# Fitting an antibody to the acidic loops of a chitinase

A surface that mixes carboxylates with aromatic rings poses an awkward chemical problem. The rings offer hydrophobic contact, but covering them risks stripping water from nearby charges, which then need polar partners. An antibody Fv faced this problem on a chitinase from Pancrustacea, at a site made mostly of loops and bordered by a helix. Every statement about binding here was inferred from predicted structures, and nothing was measured.

Target sequence: MTYDFHGHWDKITGHVSPLFYHPDDFEATFHTEAAIDYWLEKGAPKNKIVMGMPLYGQSFSLAKPDENGLNAKAPEKGQAGQYTRQAGFLAYYEICTKIQREGFQVNVDSDRRIGPYAFKGRQWISFDDVEMLQLKSEYIREKGLAGGMIWALDLDDFNNVCGQGKHPLLRTIAQVLAPPRG

Starting antibody: VH: QVQLVQSGGGVVQPRRSLRLSCAASGFTFSEHFMHWVRQAPGKGLEWVAVITRNSKTSYYADSVKGRFTVSRDNSKNTLYLQMNSLRAEDTSVYYCAREGVLKIKRGIGGLGFDTWGQGTLVTVSS VL: QPVLTQPPSASGSPGQRVTISCSGSSSNIGRASVNWYQQLPGTAPKLLIYSNSYRLSGVPDRFSGSKSGTSASLAISGLQSEDEAVYYCAALDLSDGPAYVFGGGTKLTVL

Structure prediction before any mutation:
């Protein structure tokens, strides 16, 4: 599995599913590329490897709202979302709503080694956006992997509440991984 | 050459303060986590503190929490340790260390303290 | 605080193989990579093994590391007199925020 690398159980903030090593990570192997390379080193054929991609975020409650980067102290789970009702977890459609309508600020890694994180007050959420899932899907193709696996269909913005069209994450993955037209 | 050069140690009385410095050269200082590690005479290594690349987050061993403050000035390539309310048990050789990003044969890397300063003795004695 | 446990001493004759153990917990070795450091008398420690089993450039291949569960091991084959040193295992511990932890150290004597 190439998700849940970081979450509320760490008591520090981190990204749910890094693609590449991020220099602010305390552990160099907690990312998708390291996991894929480990399986290849152990002899797994690349055409049998399926890369996991989360359509949810891991959420945290910060110790101090002004210490809100990666590796920030986060002693508690993030507040449960209105629809999924699980502390420490938010569906993509809940996350995009918080960004658009609840004033959450977004940090995007300039080199796109990881997906974004969003925060407001003590609430902090890491997740994958459309751009990150496009990059992950391109990575699957470049490595010649068998394909991608998502967790899970009902966590995408299936009702287009955020104005990106229905199922924007799934559509992005499908567009990149579909066979070329021609 | 990658190098860490330390200064600022000495003999100090209990409950007083001391500031250690660690000057970096030969690498991009701002791209690395930096650590302090100490070793009491005849004893093993004890990790003391870490500071993130952008200086905004630091973590401490319980033994020094609330008394020591790690900081860095990326424009001067220098790491600092401010030691307040010193105790006899703080007597140690203090090392600064760079956390290097190290190559794995089939992966991006590992992390390890691949560069250490020469050590600075701090003696807390009445 | 979780402390990594090492034997306080180990010994061997030149040419022999010595193994140094390191026992931790699920919050450190069970989750994070293990590093090994060598400290010669009167000097700063130096990194020997990182990410459980990878040798730093310049470290002889007679040094090897491994990890199983919450335990790690450093093996030195073909023991030489210059291997006489104190060896420390180390790992990130995540039980109460990130803290780096060292084992107590193992003094290796070459007979």
């Amino acid at each position: 599995m190439t998700y849940d690398f970081h979450g509320h159980w760490d008591k520090i903030t981190g990204h749910v599913s890094p693609l590449f090593y991020h220099p602010d990570d305390f552990e160099a192997t907690f990312h998708t590329e390291a996991a894929i390379d480990y399986w290849l080193e152990k002899g797994a054929p690349k055409n049998k490897i399926v890369m996991g991609m989360p359509l949810y975020g891991q959420s945290f409650s910060l110790a101090k709202p002004d210490e809100n980067g990666l590796n920030a102290k986060a002693p508690e789970k993030g507040q449960a979302g209105q629809y999924t009702r699980q502390a420490g977890f938010l569906a993509y459609y809940e996350i995009c709503t918080k960004i658009q309508r609840e004033g959450f600020q977004v940090n995007v890694d300039s080199d796109r080694r990881i997906g974004p994180y969003a925060f407001k007050g003590r609430q902090w959420i890491s997740f994958d956006d459309v751009e990150m899932l496009q990059l992950k899907s391109e990575y699957i193709r470049e490595k010649g992997l068998a394909g991608g696996m998502i967790w899970a269909l009902d966590l995408d913005d299936f009702n287009n509440v955020c104005g990106q069209g229905k199922h924007p994450l799934l559509r992005t993955i499908a567009q990149v991984l579909a066979p070329p037209r021609g | 050459q990658v190098q860490l050069v330390q200064s600022g140690g000495g003999v100090v009385q209990p409950r007083r303060s001391l500031r250690l410095s660690c000057a970096a050269s030969g690498f991009t200082f701002s791209e690395h986590f930096m650590h302090w590690v100490r070793q009491a005479p005849g004893k093993g290594l004890e990790w003391v503190a870490v500071i993130t690349r952008n200086s905004k987050t630091s973590y401490y061993a319980d033994s020094v929490k609330g008394r020591f403050t790690v900081s860095r000035d990326n424009s001067k390539n220098t790491l600092y340790l401010q030691m307040n309310s010193l105790r006899a048990e703080d007597t140690s050789v203090y090392y600064c260390a760079r956390e290097g990003v190290l190559k794995i044969k089939r992966g991006i890397g590992g992390l390890g303290f691949d560069t250490w300063g020469q050590g600075t003795l701090v003696t807390v004695s009445s | 605080q979780p402390v990594l446990t090492q034997p306080p001493s180990a010994s061997g004759s030149p040419g022999q193989r010595v193994t140094i153990s390191c026992s931790g917990s699920s919050s450190n070795i069970g989750r994070a990579s293990v590093n090994w450091y060598q400290q010669l008398p009167g000097t700063a420690p130096k990194l020997l093994i990182y990410s459980n089993s990878y040798r730093l450039s310049g470290v002889p291949d007679r040094f090897s590391g491994s990890k199983s569960g919450t335990s790690a091991s450093l093996a030195i084959s073909g023991l030489q007199s210059e291997d006489e040193a104190v060896y420390y295992c180390a790992a990130l511990d995540l039980s109460d925020g990130p803290a780096y932890v060292f084992g107590g150290g193992t003094k290796l004597t070459v007979l």

Antibody residues carry the label HC (heavy chain) or LC (light chain), and unlabelled residues belong to the target. Numbering is sequential along each chain. Each step made one or more swaps in the parent, the best design up to that point, and was compared with it.

In the starting model, HC Phe33, HC Val50, HC Tyr59, LC Leu92 and LC Pro98 gathered around the target's Phe26. HC Arg53 paired with Asp24, and LC Arg31 with Asp10.

## The heavy- and light-chain loops

Step 1 combined HC R53I and HC Y59W, and predicted binding was sharply reduced. The variant could not be placed reliably on the target. In the parent, HC Arg53 lay against Pro23 and formed a salt bridge with Asp24, while HC Tyr59 touched Ile12, Phe26 and Lys73 and hydrogen-bonded to the Asn71 backbone. Isoleucine cannot pair with a carboxylate, and tryptophan is bulkier than tyrosine and lacks its hydroxyl. Either change could have been responsible.

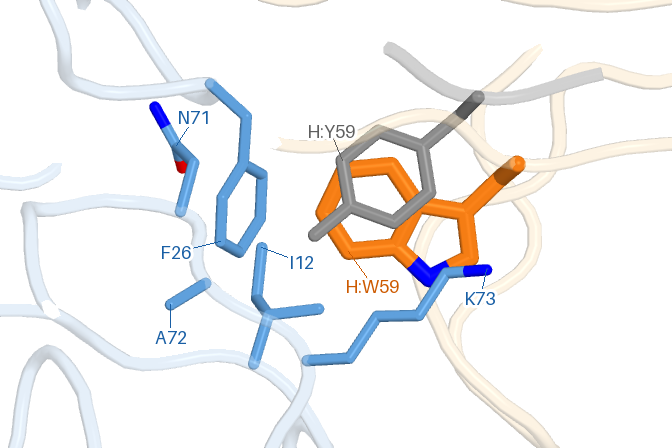
HC Y59W near Ile12, Phe26, Asn71 and Lys73, with the old side chain gray, the new one orange and target residues blue. These views use one predicted model apiece and draw its polar contacts as dashes; a bond that most other predictions lack is treated as absent in the text.

In step 2, LC A32P was predicted to improve binding, and the variant became the parent. The alanine had only grazed Glu27, whereas the proline rested against Phe30. Proline stiffens a loop and offers a nonpolar surface that suits an aromatic neighbor, but the gain may also have come from wider rearrangements. LC Arg31 left Asp10 and the Phe5 backbone to pair with Glu27. HC Arg106 gained contact with Asp37 and Leu40, while HC Ile108 lost contact with Glu33.

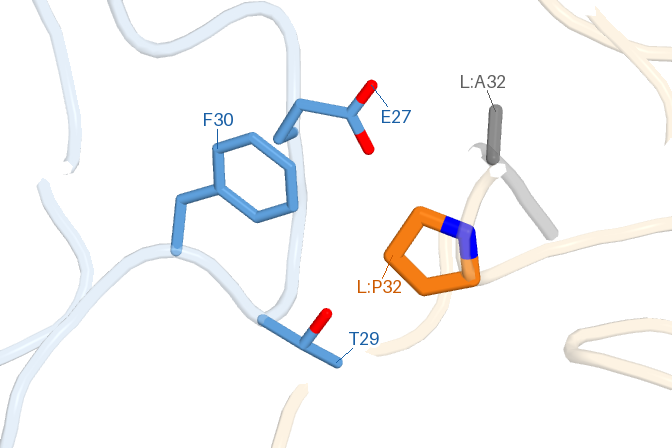
LC A32P near Glu27, Thr29 and Phe30, with the old antibody laid onto the new pose.

Step 3 introduced HC G109L, which left predicted binding essentially unchanged, so the parent was kept. The glycine had skimmed Ala28 and Thr29, and the leucine reached Tyr21. Meanwhile, HC Arg106 came away from Asp37 and Leu40. A gain in one part of CDR-H3 may have been offset by a loss in another.

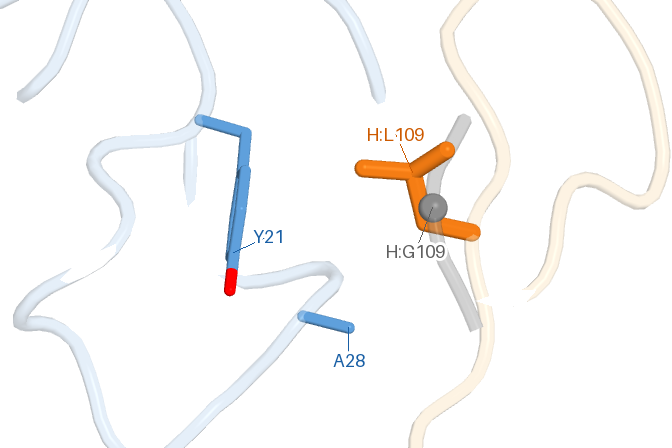
HC G109L beside Tyr21 and Ala28.

## Around the target's Asp24 and Phe26

With HC F33H and HC I108Y, the design in step 4 ranked lower. HC His33 kept the phenylalanine's contacts with Asp24 and Phe26 and added a hydrogen bond to the Asp24 backbone. HC Tyr108 lay against Tyr21 and His31, where the isoleucine had only brushed Ala28 and Thr29. These added contacts did not explain the decline. One possibility is that burying a more polar ring beside Phe26 cost more than the hydrogen bond returned.

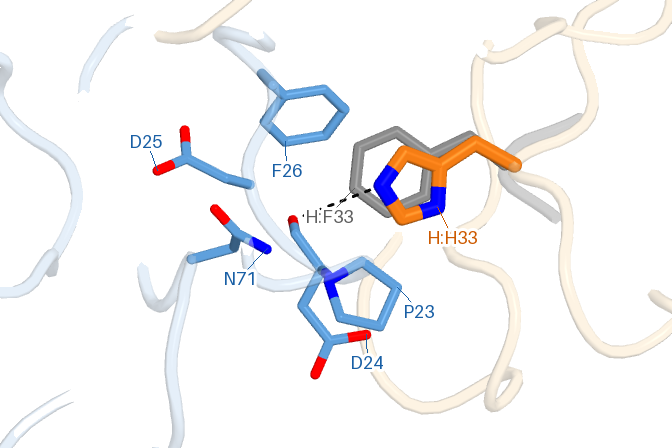
HC F33H among Pro23, Asp24, Asp25, Phe26 and Asn71.

Step 5 paired HC R53N with LC P32E and was predicted to impair binding. The shorter, neutral HC Asn53 lost the salt bridge to Asp24 and hardly reached that residue or Pro23. LC Glu32 gave up the proline's contact with Phe30 and put a negative charge near Glu27, while LC Arg31 turned from Glu27 back to Asp10. Both swaps made the antibody more negative opposite an acidic loop, a plausible reason for the loss.

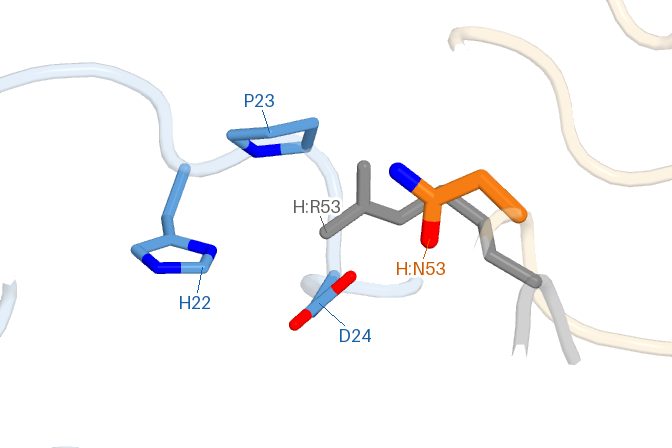
HC R53N next to His22, Pro23 and Asp24.

Step 6 brought together HC F33H, HC T52Q and HC I108Y, and it ranked far lower. No dependable pose emerged. The only difference from step 4 was at HC position 52, where the threonine had made no consistent target contact. Glutamine therefore deepened the loss in this combination, though without a pose the reason was unclear.

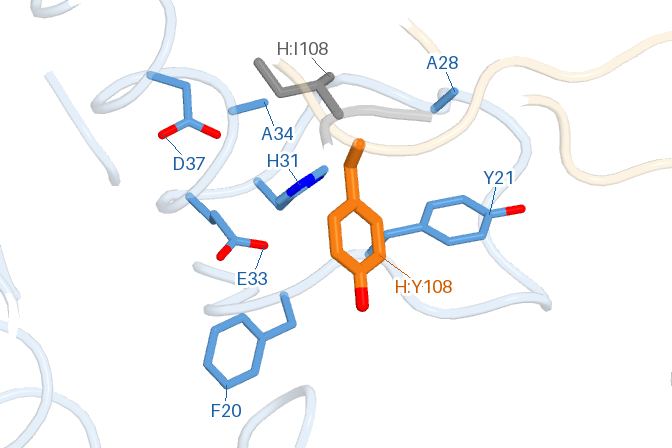
HC I108Y with Tyr21, Ala28, His31, Glu33, Ala34 and Asp37.

The swaps of step 7, HC F33S and LC L92S, were predicted to destabilize the complex severely. The binding orientation became uncertain. In the parent, HC Phe33 and LC Leu92 both pressed against Phe26, and HC Phe33 also touched Asp24. Small, polar serines probably left the target's ring without much of its hydrophobic enclosure.

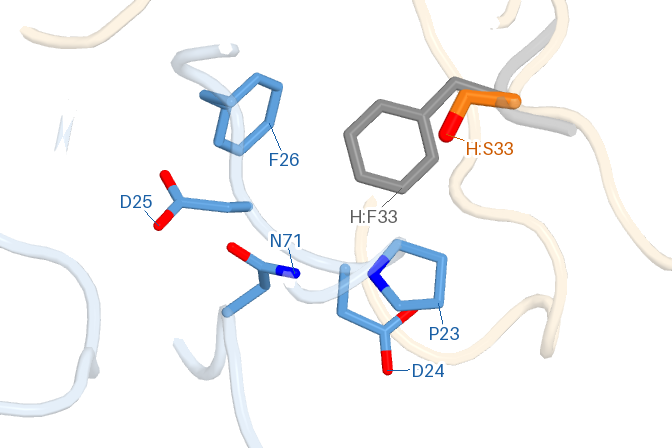
HC F33S near Asp24 and Phe26, with the variant laid onto the parent's pose.

In step 8, HC F33L and HC Y59R greatly reduced predicted binding. Again the model settled on no convincing arrangement. Leucine is hydrophobic but lacks the flat face that HC Phe33 offered to Asp24 and Phe26. Arginine replaced a tyrosine that touched Phe26 and Lys73 and bonded to the Asn71 backbone, and its charge may have been unwelcome near the lysine. Extra positive charge was no general remedy for an acidic site.

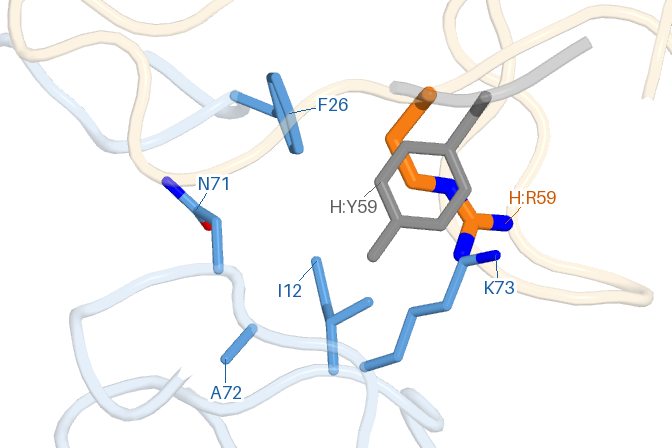
HC Y59R near Ile12, Phe26, Asn71 and Lys73.

## CDR-H3, the helix and the Asn71 loop

HC L111S, the only swap in step 9, made no appreciable difference to predicted binding and was not kept. The leucine had touched Phe26, Glu27 and Ala28, while the serine just brushed Ala28. HC Phe33 picked up a contact with Asp25, which may have compensated. In this parent, at least, a neighbor of Phe26 proved dispensable.

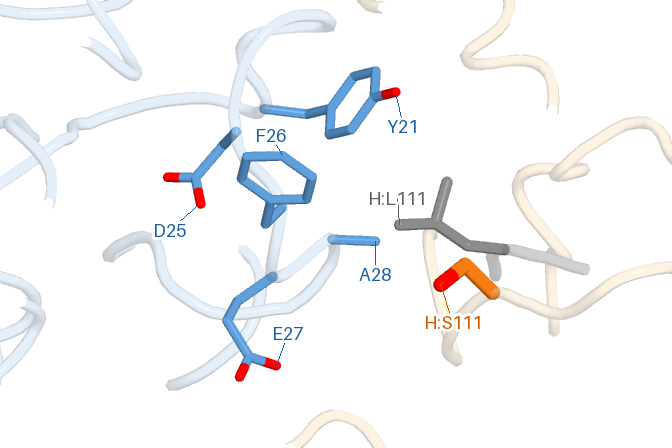
HC L111S beside Tyr21, Asp25, Phe26, Glu27 and Ala28.

Step 10 combined HC S58D, HC G109V and LC Y100F. Predicted binding was improved, and all three swaps passed into the new parent. HC Val109 reached Tyr21, and LC Phe100 settled against Phe26, which the tyrosine had scarcely touched. HC Asp58 made only glancing contact with Lys73, where the serine had no regular partner.

Elsewhere, HC Lys105 formed salt bridges with Asp37 and Glu41 on the helix, while HC Arg106 let go of Asp37 and Leu40 and HC Leu111 lost Glu27. Both the nonpolar packing and the charge pairing could have helped, and no single swap could be credited.

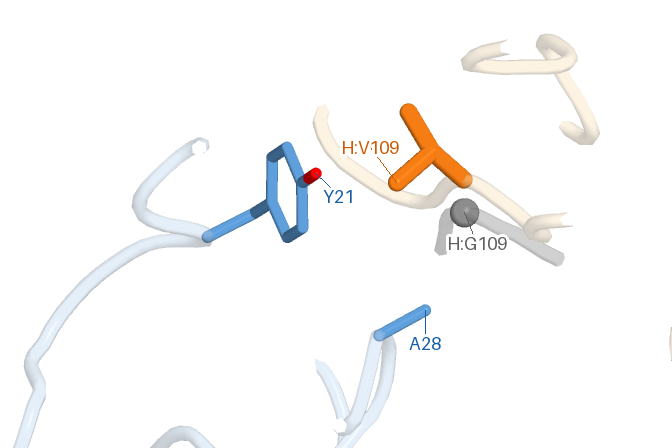
HC G109V beside Tyr21 and Ala28.

Step 11 made HC T52Q and reverted a recent swap with HC D58S. It ranked higher and became the parent. The threonine had only skimmed Asn71, but the longer glutamine lay against it and formed a hydrogen bond, as amide side chains readily do. HC position 58 remained at the fringe of Lys73 with either residue. The glutamine was thus the likelier contributor, although it was not isolated. Since it had hurt in step 6, its value apparently depended on the surrounding sequence.

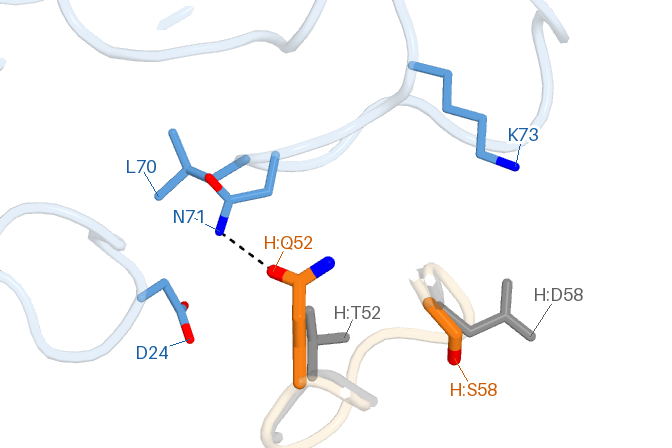
HC T52Q and HC D58S with Asp24, Leu70, Asn71 and Lys73.

In step 12, HC S30G, HC V109L and LC L56P were predicted to impair binding markedly. Neither HC position 30 nor LC position 56 engaged the target before or after, and HC Leu109 touched Tyr21 as the valine had. However, HC Lys105 lost Asp37 and HC Ile108 lost Glu33, while HC Leu111 regained Glu27. Leucine at HC position 109 had also accompanied lost helix contacts in step 3, but without a net penalty. The glycine and proline might therefore have contributed by altering backbone flexibility.

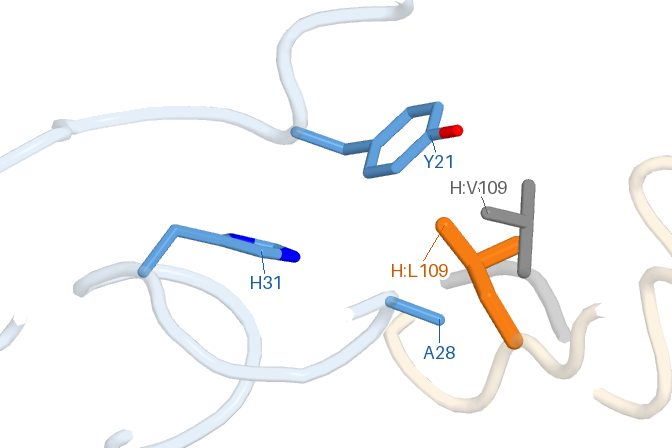
HC V109L near Tyr21, Ala28 and His31.

## The polar rim and the light-chain contacts

Step 13 introduced HC Q52H and HC R53Y, and the design ranked much lower. Its position on the target could not be established. The parent's glutamine had bonded to Asn71, and its arginine had touched Pro23 and paired with Asp24. The replacement rings were less flexible, and tyrosine carried no positive charge. As in steps 1 and 5, removing HC Arg53 accompanied a decline, though always alongside another swap.

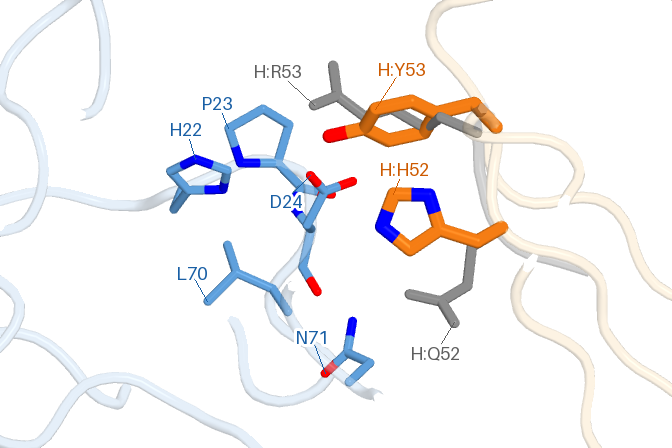
HC Q52H and HC R53Y near Pro23, Asp24 and Asn71, with the variant laid onto the parent's pose.

After HC K105R and LC P32H in step 14, predicted binding was about the same, and the parent stayed. HC Arg105 preserved the salt bridges to Asp37 and Glu41, suggesting that either basic residue could serve. LC His32 kept contact with Phe30 and also touched and hydrogen-bonded to Glu27. LC Arg31 lost its salt bridge to Glu27 and leaned on Phe30, so the glutamate had in effect exchanged partners.

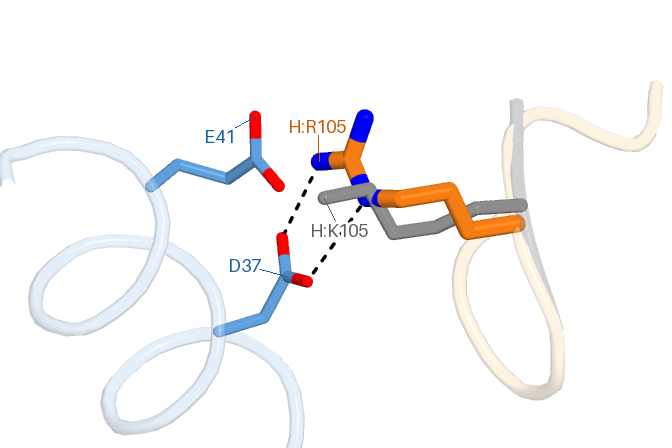
HC K105R facing Asp37 and Glu41.

Step 15 restored starting residues with LC P32A and LC F100Y. It ranked level with the parent and was not adopted. LC Ala32 touched Glu27 instead of Phe30, and LC Tyr100 no longer held contact with Phe26. LC Arg31 moved from pairing with Glu27 to pairing with Asp10 and covered Phe30, while HC Leu111 reached Glu27. These adjustments may have made up the difference: the proline that helped in step 2 was not essential in this setting.

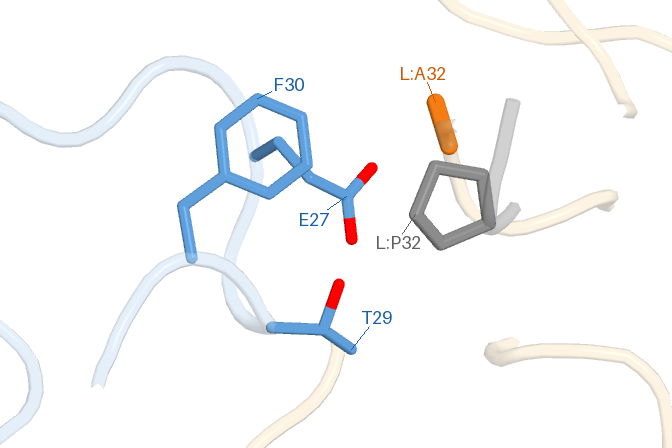
LC P32A near Glu27, Thr29 and Phe30.

In step 16, HC L111S and LC P98G were predicted to destabilize the complex substantially. HC Ser111 lost the leucine's contact with Ala28, and LC Gly98 lost the proline's contacts with Ile12 and Phe26. HC Gln52 also stopped packing against Asn71. New hydrogen bonds from HC Ser58 and HC Tyr59 to Lys73, and contact between LC Leu94 and Ile12, did not make up for this. Because HC L111S had been tolerated in an earlier parent, the stronger suspect was LC P98G, which removed both nonpolar surface and loop rigidity.

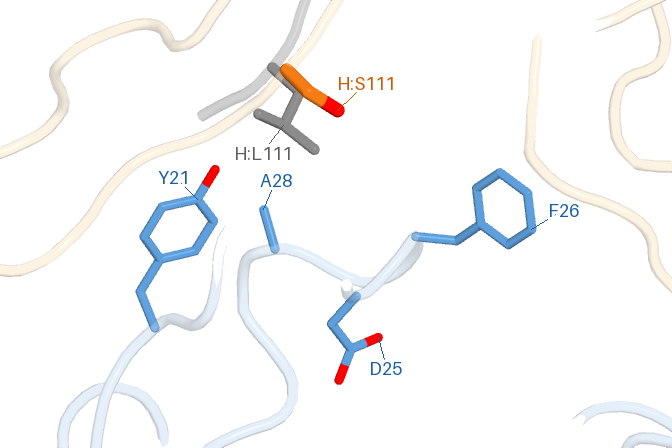
HC L111S with Tyr21, Asp25, Phe26 and Ala28.

## What this target wants

The best design came from step 11 and carried HC T52Q, HC G109V, LC A32P and LC Y100F. It ranked far above the starting antibody, and its interface was predicted with confidence.

Final antibody: VH: QVQLVQSGGGVVQPRRSLRLSCAASGFTFSEHFMHWVRQAPGKGLEWVAVIQRNSKTSYYADSVKGRFTVSRDNSKNTLYLQMNSLRAEDTSVYYCAREGVLKIKRGIVGLGFDTWGQGTLVTVSS VL: QPVLTQPPSASGSPGQRVTISCSGSSSNIGRPSVNWYQQLPGTAPKLLIYSNSYRLSGVPDRFSGSKSGTSASLAISGLQSEDEAVYYCAALDLSDGPAFVFGGGTKLTVL

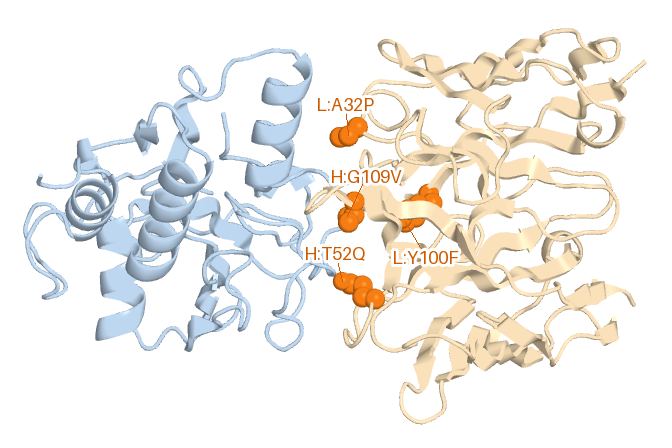
The whole final complex, with the target pale blue, the antibody pale orange and side chains that differ from the start shown as orange spheres.

The predictions favored a hydrophobic enclosure for the target's Phe26, with aromatic rings at HC Phe33 and HC Tyr59 and nonpolar support from HC Val50, LC Leu92 and LC Pro98. Around it, they favored basic side chains placed to meet particular carboxylates: HC Arg53 at Asp24, and lysine or arginine at HC position 105 opposite Asp37 and Glu41. The best model also had an amide at HC position 52 for Asn71, a compact valine at HC position 109 for Tyr21, and HC Ile108 along the helix. HC position 111 and LC positions 32 and 100 allowed more latitude, depending on their neighbors.

Although combined swaps left individual blame uncertain, the predictions argued against replacing HC Phe33, HC Arg53 or HC Tyr59, shrinking LC Leu92 or LC Pro98, putting an acid beside Glu27, or bringing a positive charge close to Lys73. They favored added contacts mainly when the Phe26 enclosure and its surrounding charge pairs stayed intact.